Shaping a minibinder for endoribonuclease YbeY

The binder covers a largely helical surface of YbeY from Pseudomonadota, where nonpolar side chains are bordered by polar and charged ones.

Target sequence: MHDIEVQFATTSKVALPKQKDFTVWANIAITVTHKSVKEITIRIVDSDEMQKLNKTYRNKDSSTNVLAFPCDEANSNYLGDIVICAATVEKEATEQNKSLMAHFAHLTIHGCLHLLGYEHQNDAQAQKMETLEIELLKTLNYTNPYNQT

Starting design, 70 residues: MSEFEMIALVAIAYIAVKAVQGEKFSKEEAEELLAMIEDLKKEVKGNKQLQRKLEEAEAKLKEMREEGDQ

In silico complex, binder last:
């Protein structure tokens, strides 16, 4: 199994997923594309930290739900970092009428696929990435996140 | 969730993804995965839902493997 570090750096009072939940989600996403042991960090943050990161690394003045930071080091087993904004995920789950757990699972898998080099810049890339996400979530008994609310 | 339950979910997901991508398994890979599934069924026997998912993945794997002479 892969080495998944989870950092709870949030003041959110909702019942967030536990370390083991993120570990399952990340292992599923990484193992279907890579069999060698990999390492990642998943950091759960508040809107203030996400806004800073989005400004610094994406030149946007807003918060977002997830950011992925691939590791640049050659020959490293470290894939990179995933940063998830708890407040944004909570808001989106409510707006989309999905459980908080389901939305966290999707965004965690989505972030892992980005660290693994998946893109969605065109229709073919988006279809490949979304198909993978749908099947991984189905294994976890979650519905297709790309169905309309 | 036990370590074996996590490994079982990973194996089920792997097979499901390969099926959707239209890929097939070599004889060697299929035999390795089938053996792993048999061991996982024993390790998670108290989890009926996971047992059913492992059985479904096993059946799908048998459909996907290359036949005989390949």
């Amino acid at each position: 199994m892969h080495d998944i570090e989870v950092q709870f750096a949030t003041t959110s009072k909702v019942a967030l997923p536990k370390q083991k939940d993120f570990t399952v989600w990340a292992n599923i996403a990484i193992t279907v594309t890579h069999k060698s042991v990999k390492e990642i960090t998943i950091r759960i943050v508040d809107s203030d930290e996400m806004q800073k990161l989005n400004k610094t690394y994406r030149n946007k003045d807003s918060s977002t739900n997830v950011l992925a930071f691939p590791c640049d080091e050659a020959n490293s087993n470290y894939l990179g970092d995933i940063v998830i904004c708890a407040a944004t995920v909570e808001k989106e789950a409510t707006e989309q009428n999905k459980s908080l757990m389901a939305h966290f699972a999707h965004l965690t898998i989505h972030g892992c696929l980005h660290l693994l080099g998946y893109e969605h810049q065109n229709d073919a890339q988006a279809q490949k990435m979304e198909t993978l996400e749908i099947e991984l979530l189905k294994t976890l008994n979650y519905t297709n996140p790309y169905n309309q609310t | 969730m036990s370590e074996f339950e996590m490994i079982a979910l990973v194996a089920i997901a792997y097979i499901a993804v390969k099926a959707v991508q239209g890929e097939k398994f070599s004889k060697e890979e299929a035999e390795e995965l089938l053996a792993m599934i048999e061991d996982l069924k024993k390790e998670v026997k108290g989890n009926k839902q996971l047992q059913r998912k492992l059985e479904e993945a096993e059946a799908k794997l048998k459909e996907m493997r290359e036949e005989g002479d390949q």

All structures and outcomes here are model predictions, untested by experiment. Each step makes substitutions in the binder and is compared with the baseline, the best design so far.

Is binding lost with Ile12 to His and Val17 to Trp?

Prediction: Yes, binding declines. In the binder's first helix, Ile12 lies against target Thr139, and Val17 against target Val32, Leu132 and Leu136. The variant cannot be placed reliably, so its contacts are unknown and neither substitution can be singled out.

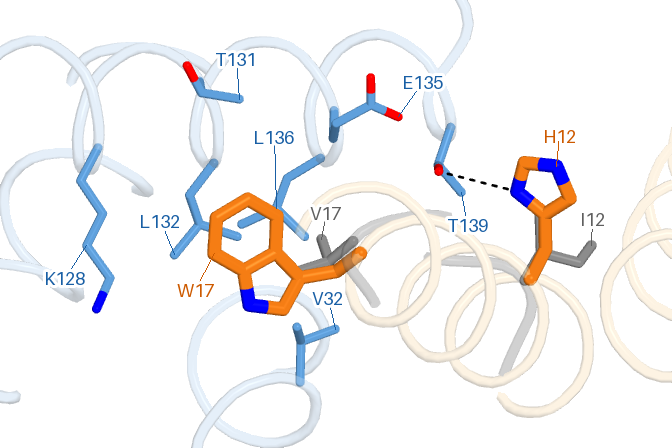
Ile12 to His and Val17 to Trp near target Val32, Leu132 and Thr139, with old side chains gray, new ones orange and target residues blue. The close-ups each come from a single predicted structure, whose polar contacts are dashed; only those that persist from model to model count as bonds in the text.

Can Ala13 to Leu with Glu29 to Lys be regarded as beneficial?

Prediction: No, the pair is strongly detrimental, and the pose becomes uncertain. Ala13, in the first helix, touches target Thr139, while Glu29, in the second, forms a salt bridge with target Lys35. Crowding by leucine and repulsion between lysines are both plausible causes.

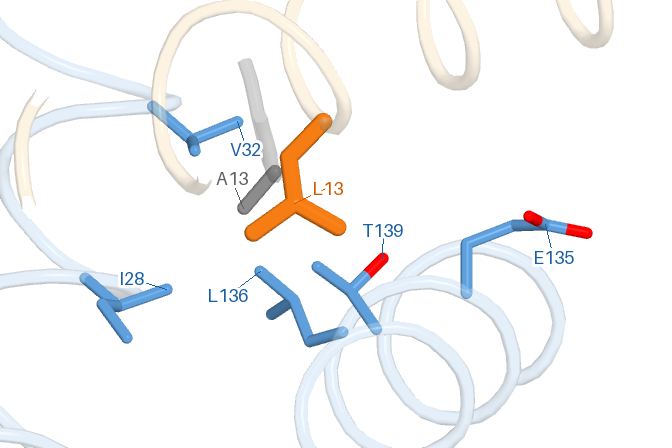
Ala13 to Leu, with target Ile28, Leu136 and Thr139.

Is the Gln49 to Asp variant going to bind worse?

Prediction: No, better. In the third helix, glutamine only grazes target Asn141, whereas aspartate hydrogen-bonds to it. Binder Lys53 also gains a hydrogen bond to the backbone of target Thr139. These bonds seem to outweigh lost contacts with target Leu136 and Lys35, including the salt bridge. Asp49 joins the baseline.

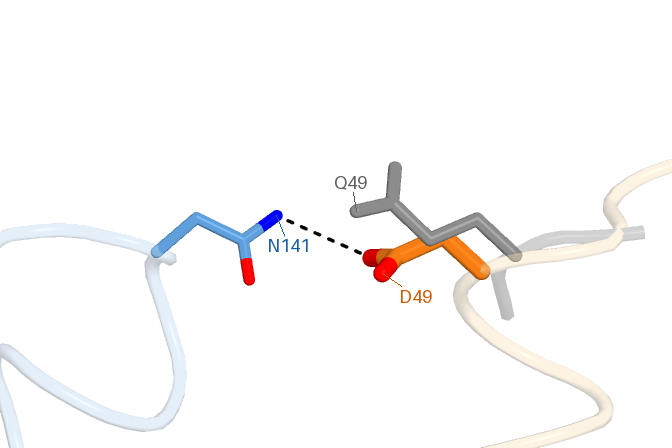
Gln49 to Asp, with target Asn141.

A quick check on Val17 to Trp alone: gain, loss or wash?

Prediction: Wash. Tryptophan meets the same target residues as valine, Val32 and Leu132, so its bulk appears to add little. This points to His12 as the problem in the first step, although the baseline has since changed.

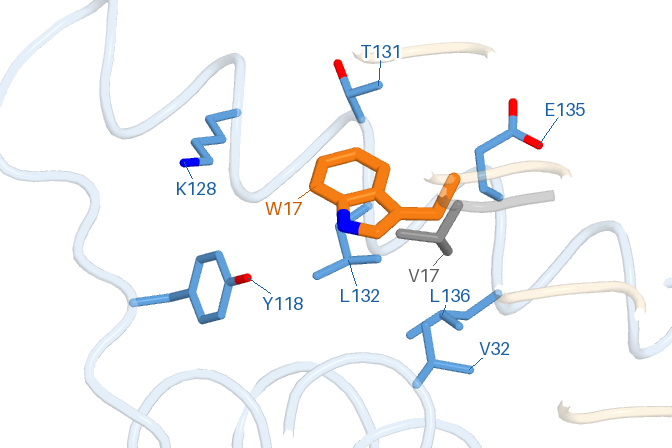
Val17 to Trp, with target Val32 and Leu132.

Is binding lost with Val17 to Ala and Gln21 to Leu?

Prediction: No, there is a large gain. Alanine keeps target Val32 but gives up Leu132. One helical turn along, leucine replaces a glutamine with no lasting contact and reaches target Lys128 and Leu132, while binder Ala13 settles against target Ile28. Extending the nonpolar face probably helps, though the credit is shared. Both substitutions are kept.

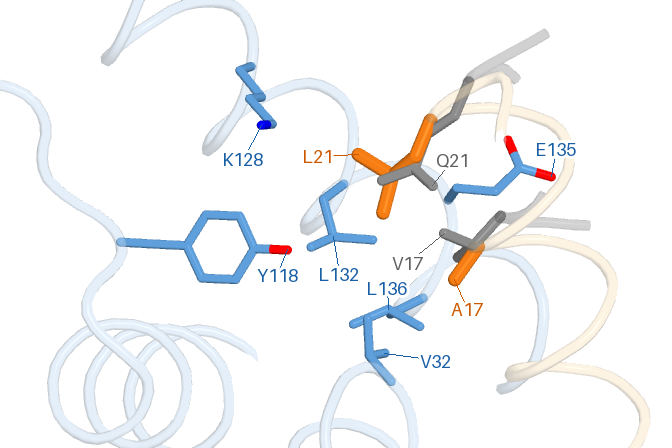
Val17 to Ala and Gln21 to Leu, with target Val32, Lys128 and Leu132.

Does Lys18 to Glu benefit engagement of the target?

Prediction: No, it is detrimental. Either side chain only brushes target Val32 from the first helix, so the contacts do not explain the cost of reversing this charge.

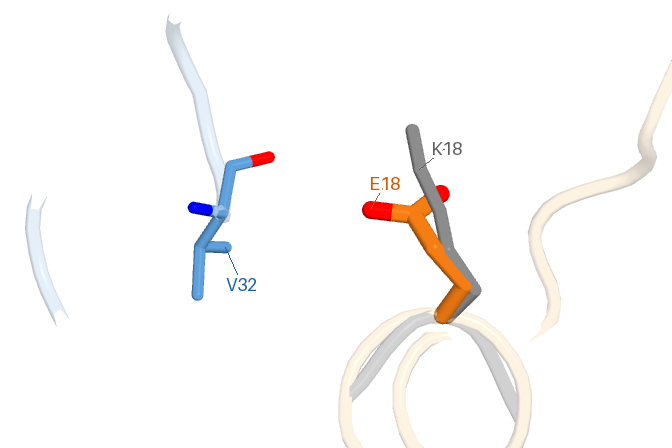
Lys18 to Glu, with target Val32.

Will the variant with Ser2 to Gln and Asp49 to Lys bind worse?

Prediction: Yes, worse. Position 2, in the binder's opening loop, stays clear of the target with either residue. Lysine at 49 loses the hydrogen bond to target Asn141 and cannot accept one as aspartate does, making it the likelier cause.

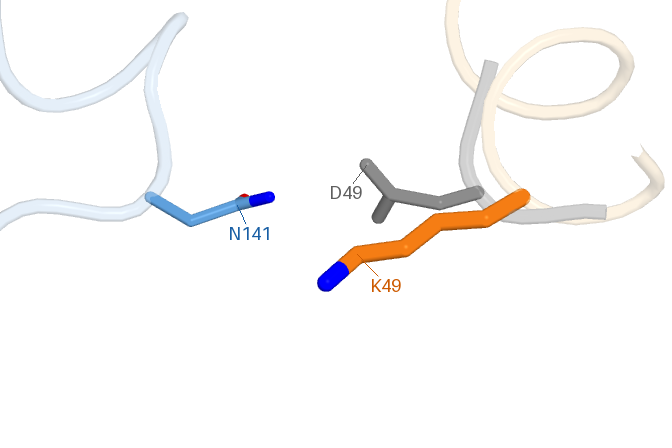
Asp49 to Lys, with target Asn141.

Val10 to Met with Ala16 to Gly: gain, loss or wash?

Prediction: Gain. In the first helix, flexible methionine retains valine's contacts with target Met1, Asn27 and Thr31 but releases Ile28. Glycine hardly touches target Glu135, which alanine rested against, and binder Lys60 now forms a salt bridge with that glutamate. Removing the methyl group may make room for this pairing. Both substitutions enter the baseline.

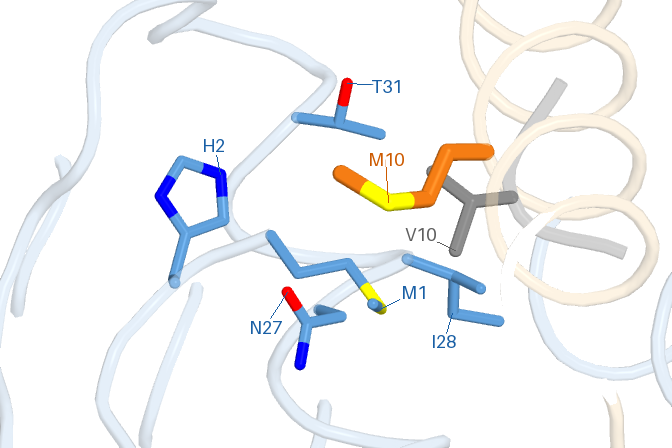
Val10 to Met, with target Met1, Asn27, Ile28 and Thr31.

Is binding lost with Ala13 to Met?

Prediction: Yes, it declines sharply. Alanine touches only target Ile28, while methionine also reaches Leu136, Thr139 and Leu140. Yet binder Met1 and Glu3 lose their target contacts, suggesting that the larger side chain wedges the helix out of position.

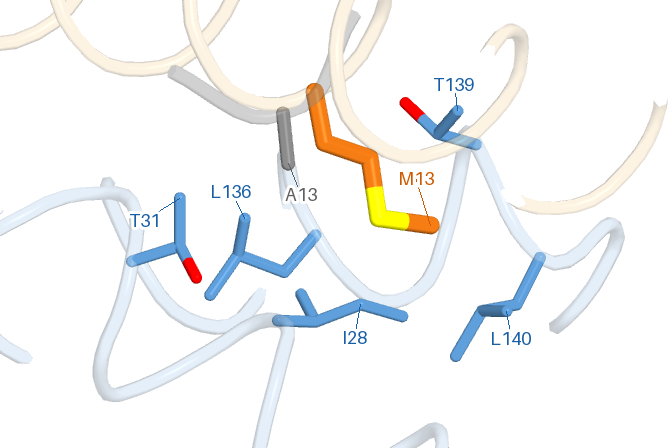
Ala13 to Met, with target Ile28, Leu136, Thr139 and Leu140.

Can Asp39 to Ile with Lys45 to Ala be considered beneficial?

Prediction: No, the pair is inconsequential. These positions, in the second helix and the following loop, make no lasting target contact before or after. The baseline stands.

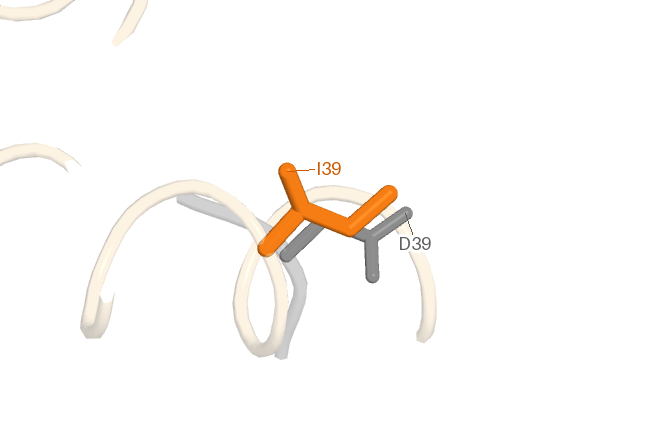
Asp39 to Ile, with no target residue near enough to draw.

Is the variant with Leu9 to Trp and Gly16 to Ser going to bind worse?

Prediction: Yes, far worse. Leucine only skims target Val24, Ile28 and Thr139 from the first helix, whereas tryptophan presses on Ile28 and Leu140. Serine contacts target Glu135, and binder Lys60 loses its salt bridge there. Either enlargement could be obstructing a close fit.

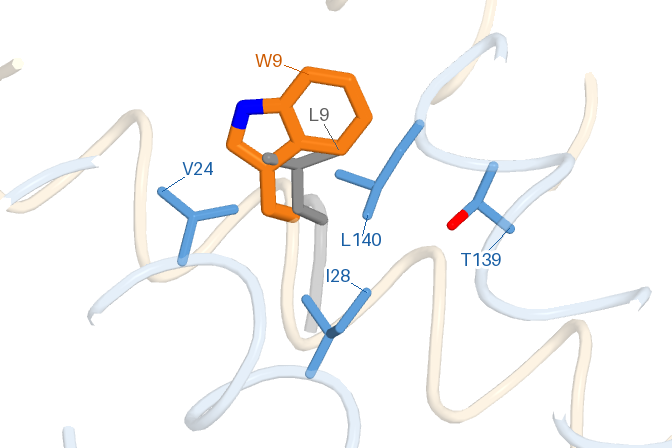
Leu9 to Trp, with target Val24, Ile28, Thr139 and Leu140.

Do Met6 to Leu and Asp49 to Glu make a gain, a loss or a wash?

Prediction: A wash. Early in the first helix, leucine keeps methionine's contacts with target Met1 and Val24 and adds Asn27. Glutamate preserves the hydrogen bond to target Asn141. Both conserve the chemistry, which probably explains the tie, and neither is adopted.

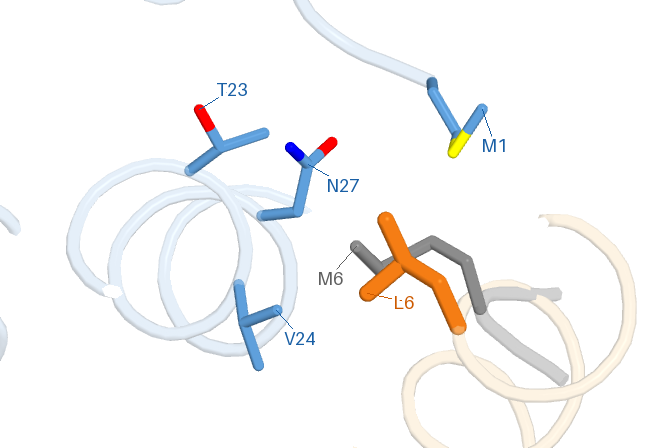
Met6 to Leu, with target Met1, Val24 and Asn27.

Is binding lost with Met10 to Phe and Ala13 to Glu?

Prediction: Yes, it falls steeply. Phenylalanine trades target Thr31 for Ile28. Glutamate extends beyond target Ile28 to Leu136 and Thr139, bringing a charge into mostly nonpolar surroundings. Binder Met1, Glu3 and Met6 all lose contacts, echoing the disruption with Met13, though phenylalanine may contribute.

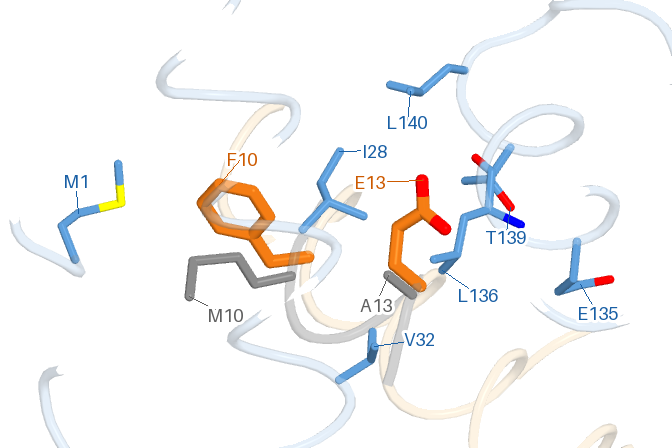
Met10 to Phe and Ala13 to Glu, with target Ile28, Leu136 and Thr139.

Are Ala13 to Asp and Ala17 to Ser beneficial together?

Prediction: No, they are highly detrimental. Aspartate reaches target Leu136 and Thr139 as well as Ile28, and hydrogen-bonds to the threonine. Serine keeps alanine's contact with target Val32, but binder Tyr14 loses that partner. One hydrogen bond probably cannot repay the cost of shielding these polar groups from water.

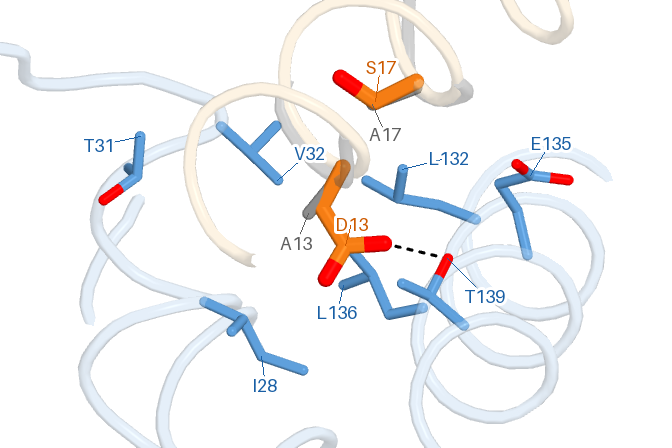
Ala13 to Asp and Ala17 to Ser, with target Ile28, Val32, Leu136 and Thr139.

Will the Gly68 to His variant bind worse?

Prediction: No, about equally. Neither residue engages the target steadily from the binder's tail, and glycine stays.

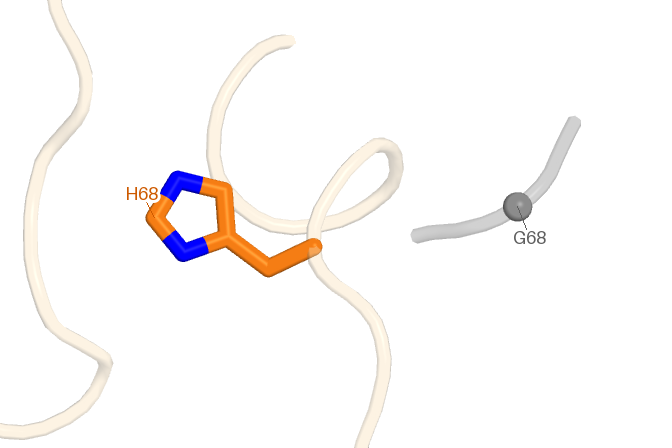
Gly68 to His, with the old binder overlaid on the new pose and no target residue close enough to show.

Leu9 to Ile with Gly16 to Ala: gain, loss or wash?

Prediction: Loss. Isoleucine sits against target Ile28 and Leu140, more firmly than leucine, while alanine, like glycine, scarcely meets Glu135. Binder Ala13 and Tyr14 gain contacts with target Thr139 and Thr31, respectively, but Met10 loses Thr31 and Tyr14 loses Val32. The helix may be seated less well, though the two effects cannot be separated.

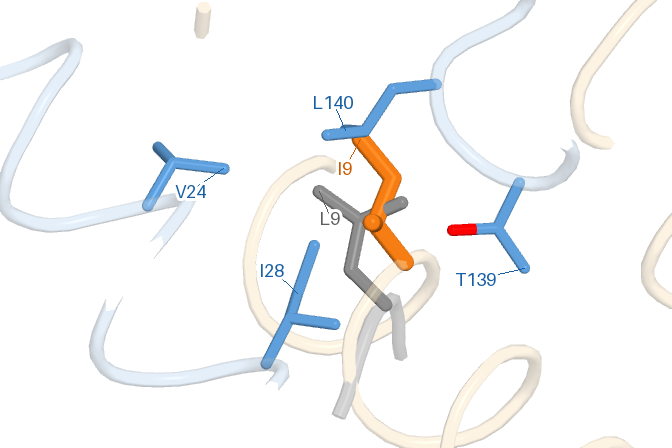
Leu9 to Ile, with target Val24, Ile28, Thr139 and Leu140.

The best design overall carries Val10 to Met, Ala16 to Gly, Val17 to Ala, Gln21 to Leu and Gln49 to Asp. It is predicted to bind far better than the start, with a confidently modelled interface.

Final design: MSEFEMIALMAIAYIGAKAVLGEKFSKEEAEELLAMIEDLKKEVKGNKDLQRKLEEAEAKLKEMREEGDQ

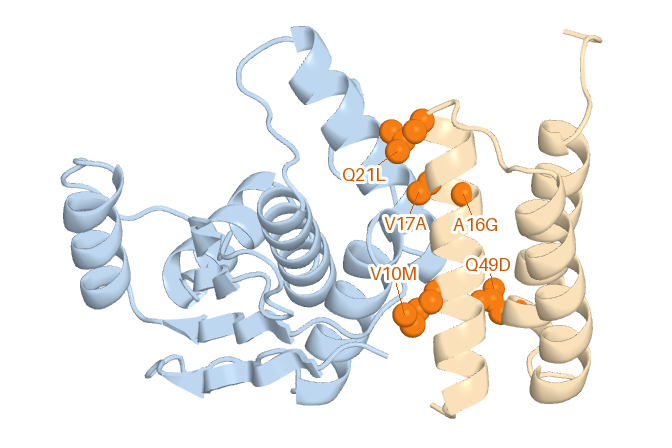
The final complex, with the target pale blue, the binder pale orange and side chains that differ from the start as orange spheres.

The predictions favor a largely nonpolar first helix on the binder. Met6 and Met10 cover the region around target Met1, Val24, Asn27 and Thr31, Ile12 meets target Thr139, and Tyr14 lies on target Val32 and Lys35. Val20 and Leu21 extend this face to target Thr131, Glu135 and Lys128. In the middle, the favored binder residues are small: Ala13 against target Ile28, Gly16 beside target Glu135, and Ala17, paired with Leu21, against target Val32.

Around that face, the models favor polar partners: aspartate or glutamate at binder position 49 for target Asn141, Lys53 for that asparagine and the backbone of target Thr139, Lys60 for target Glu135, and Glu29, whose salt bridge to target Lys35 is present again in the final model.

Above all, the predictions argue against larger or charged side chains at binder position 13, where every variant fares far worse, even when it adds contacts. They also disfavor glutamate at 18 and, less certainly because these come in pairs, histidine at 12, lysine at 49, and replacing Leu9 while enlarging Gly16.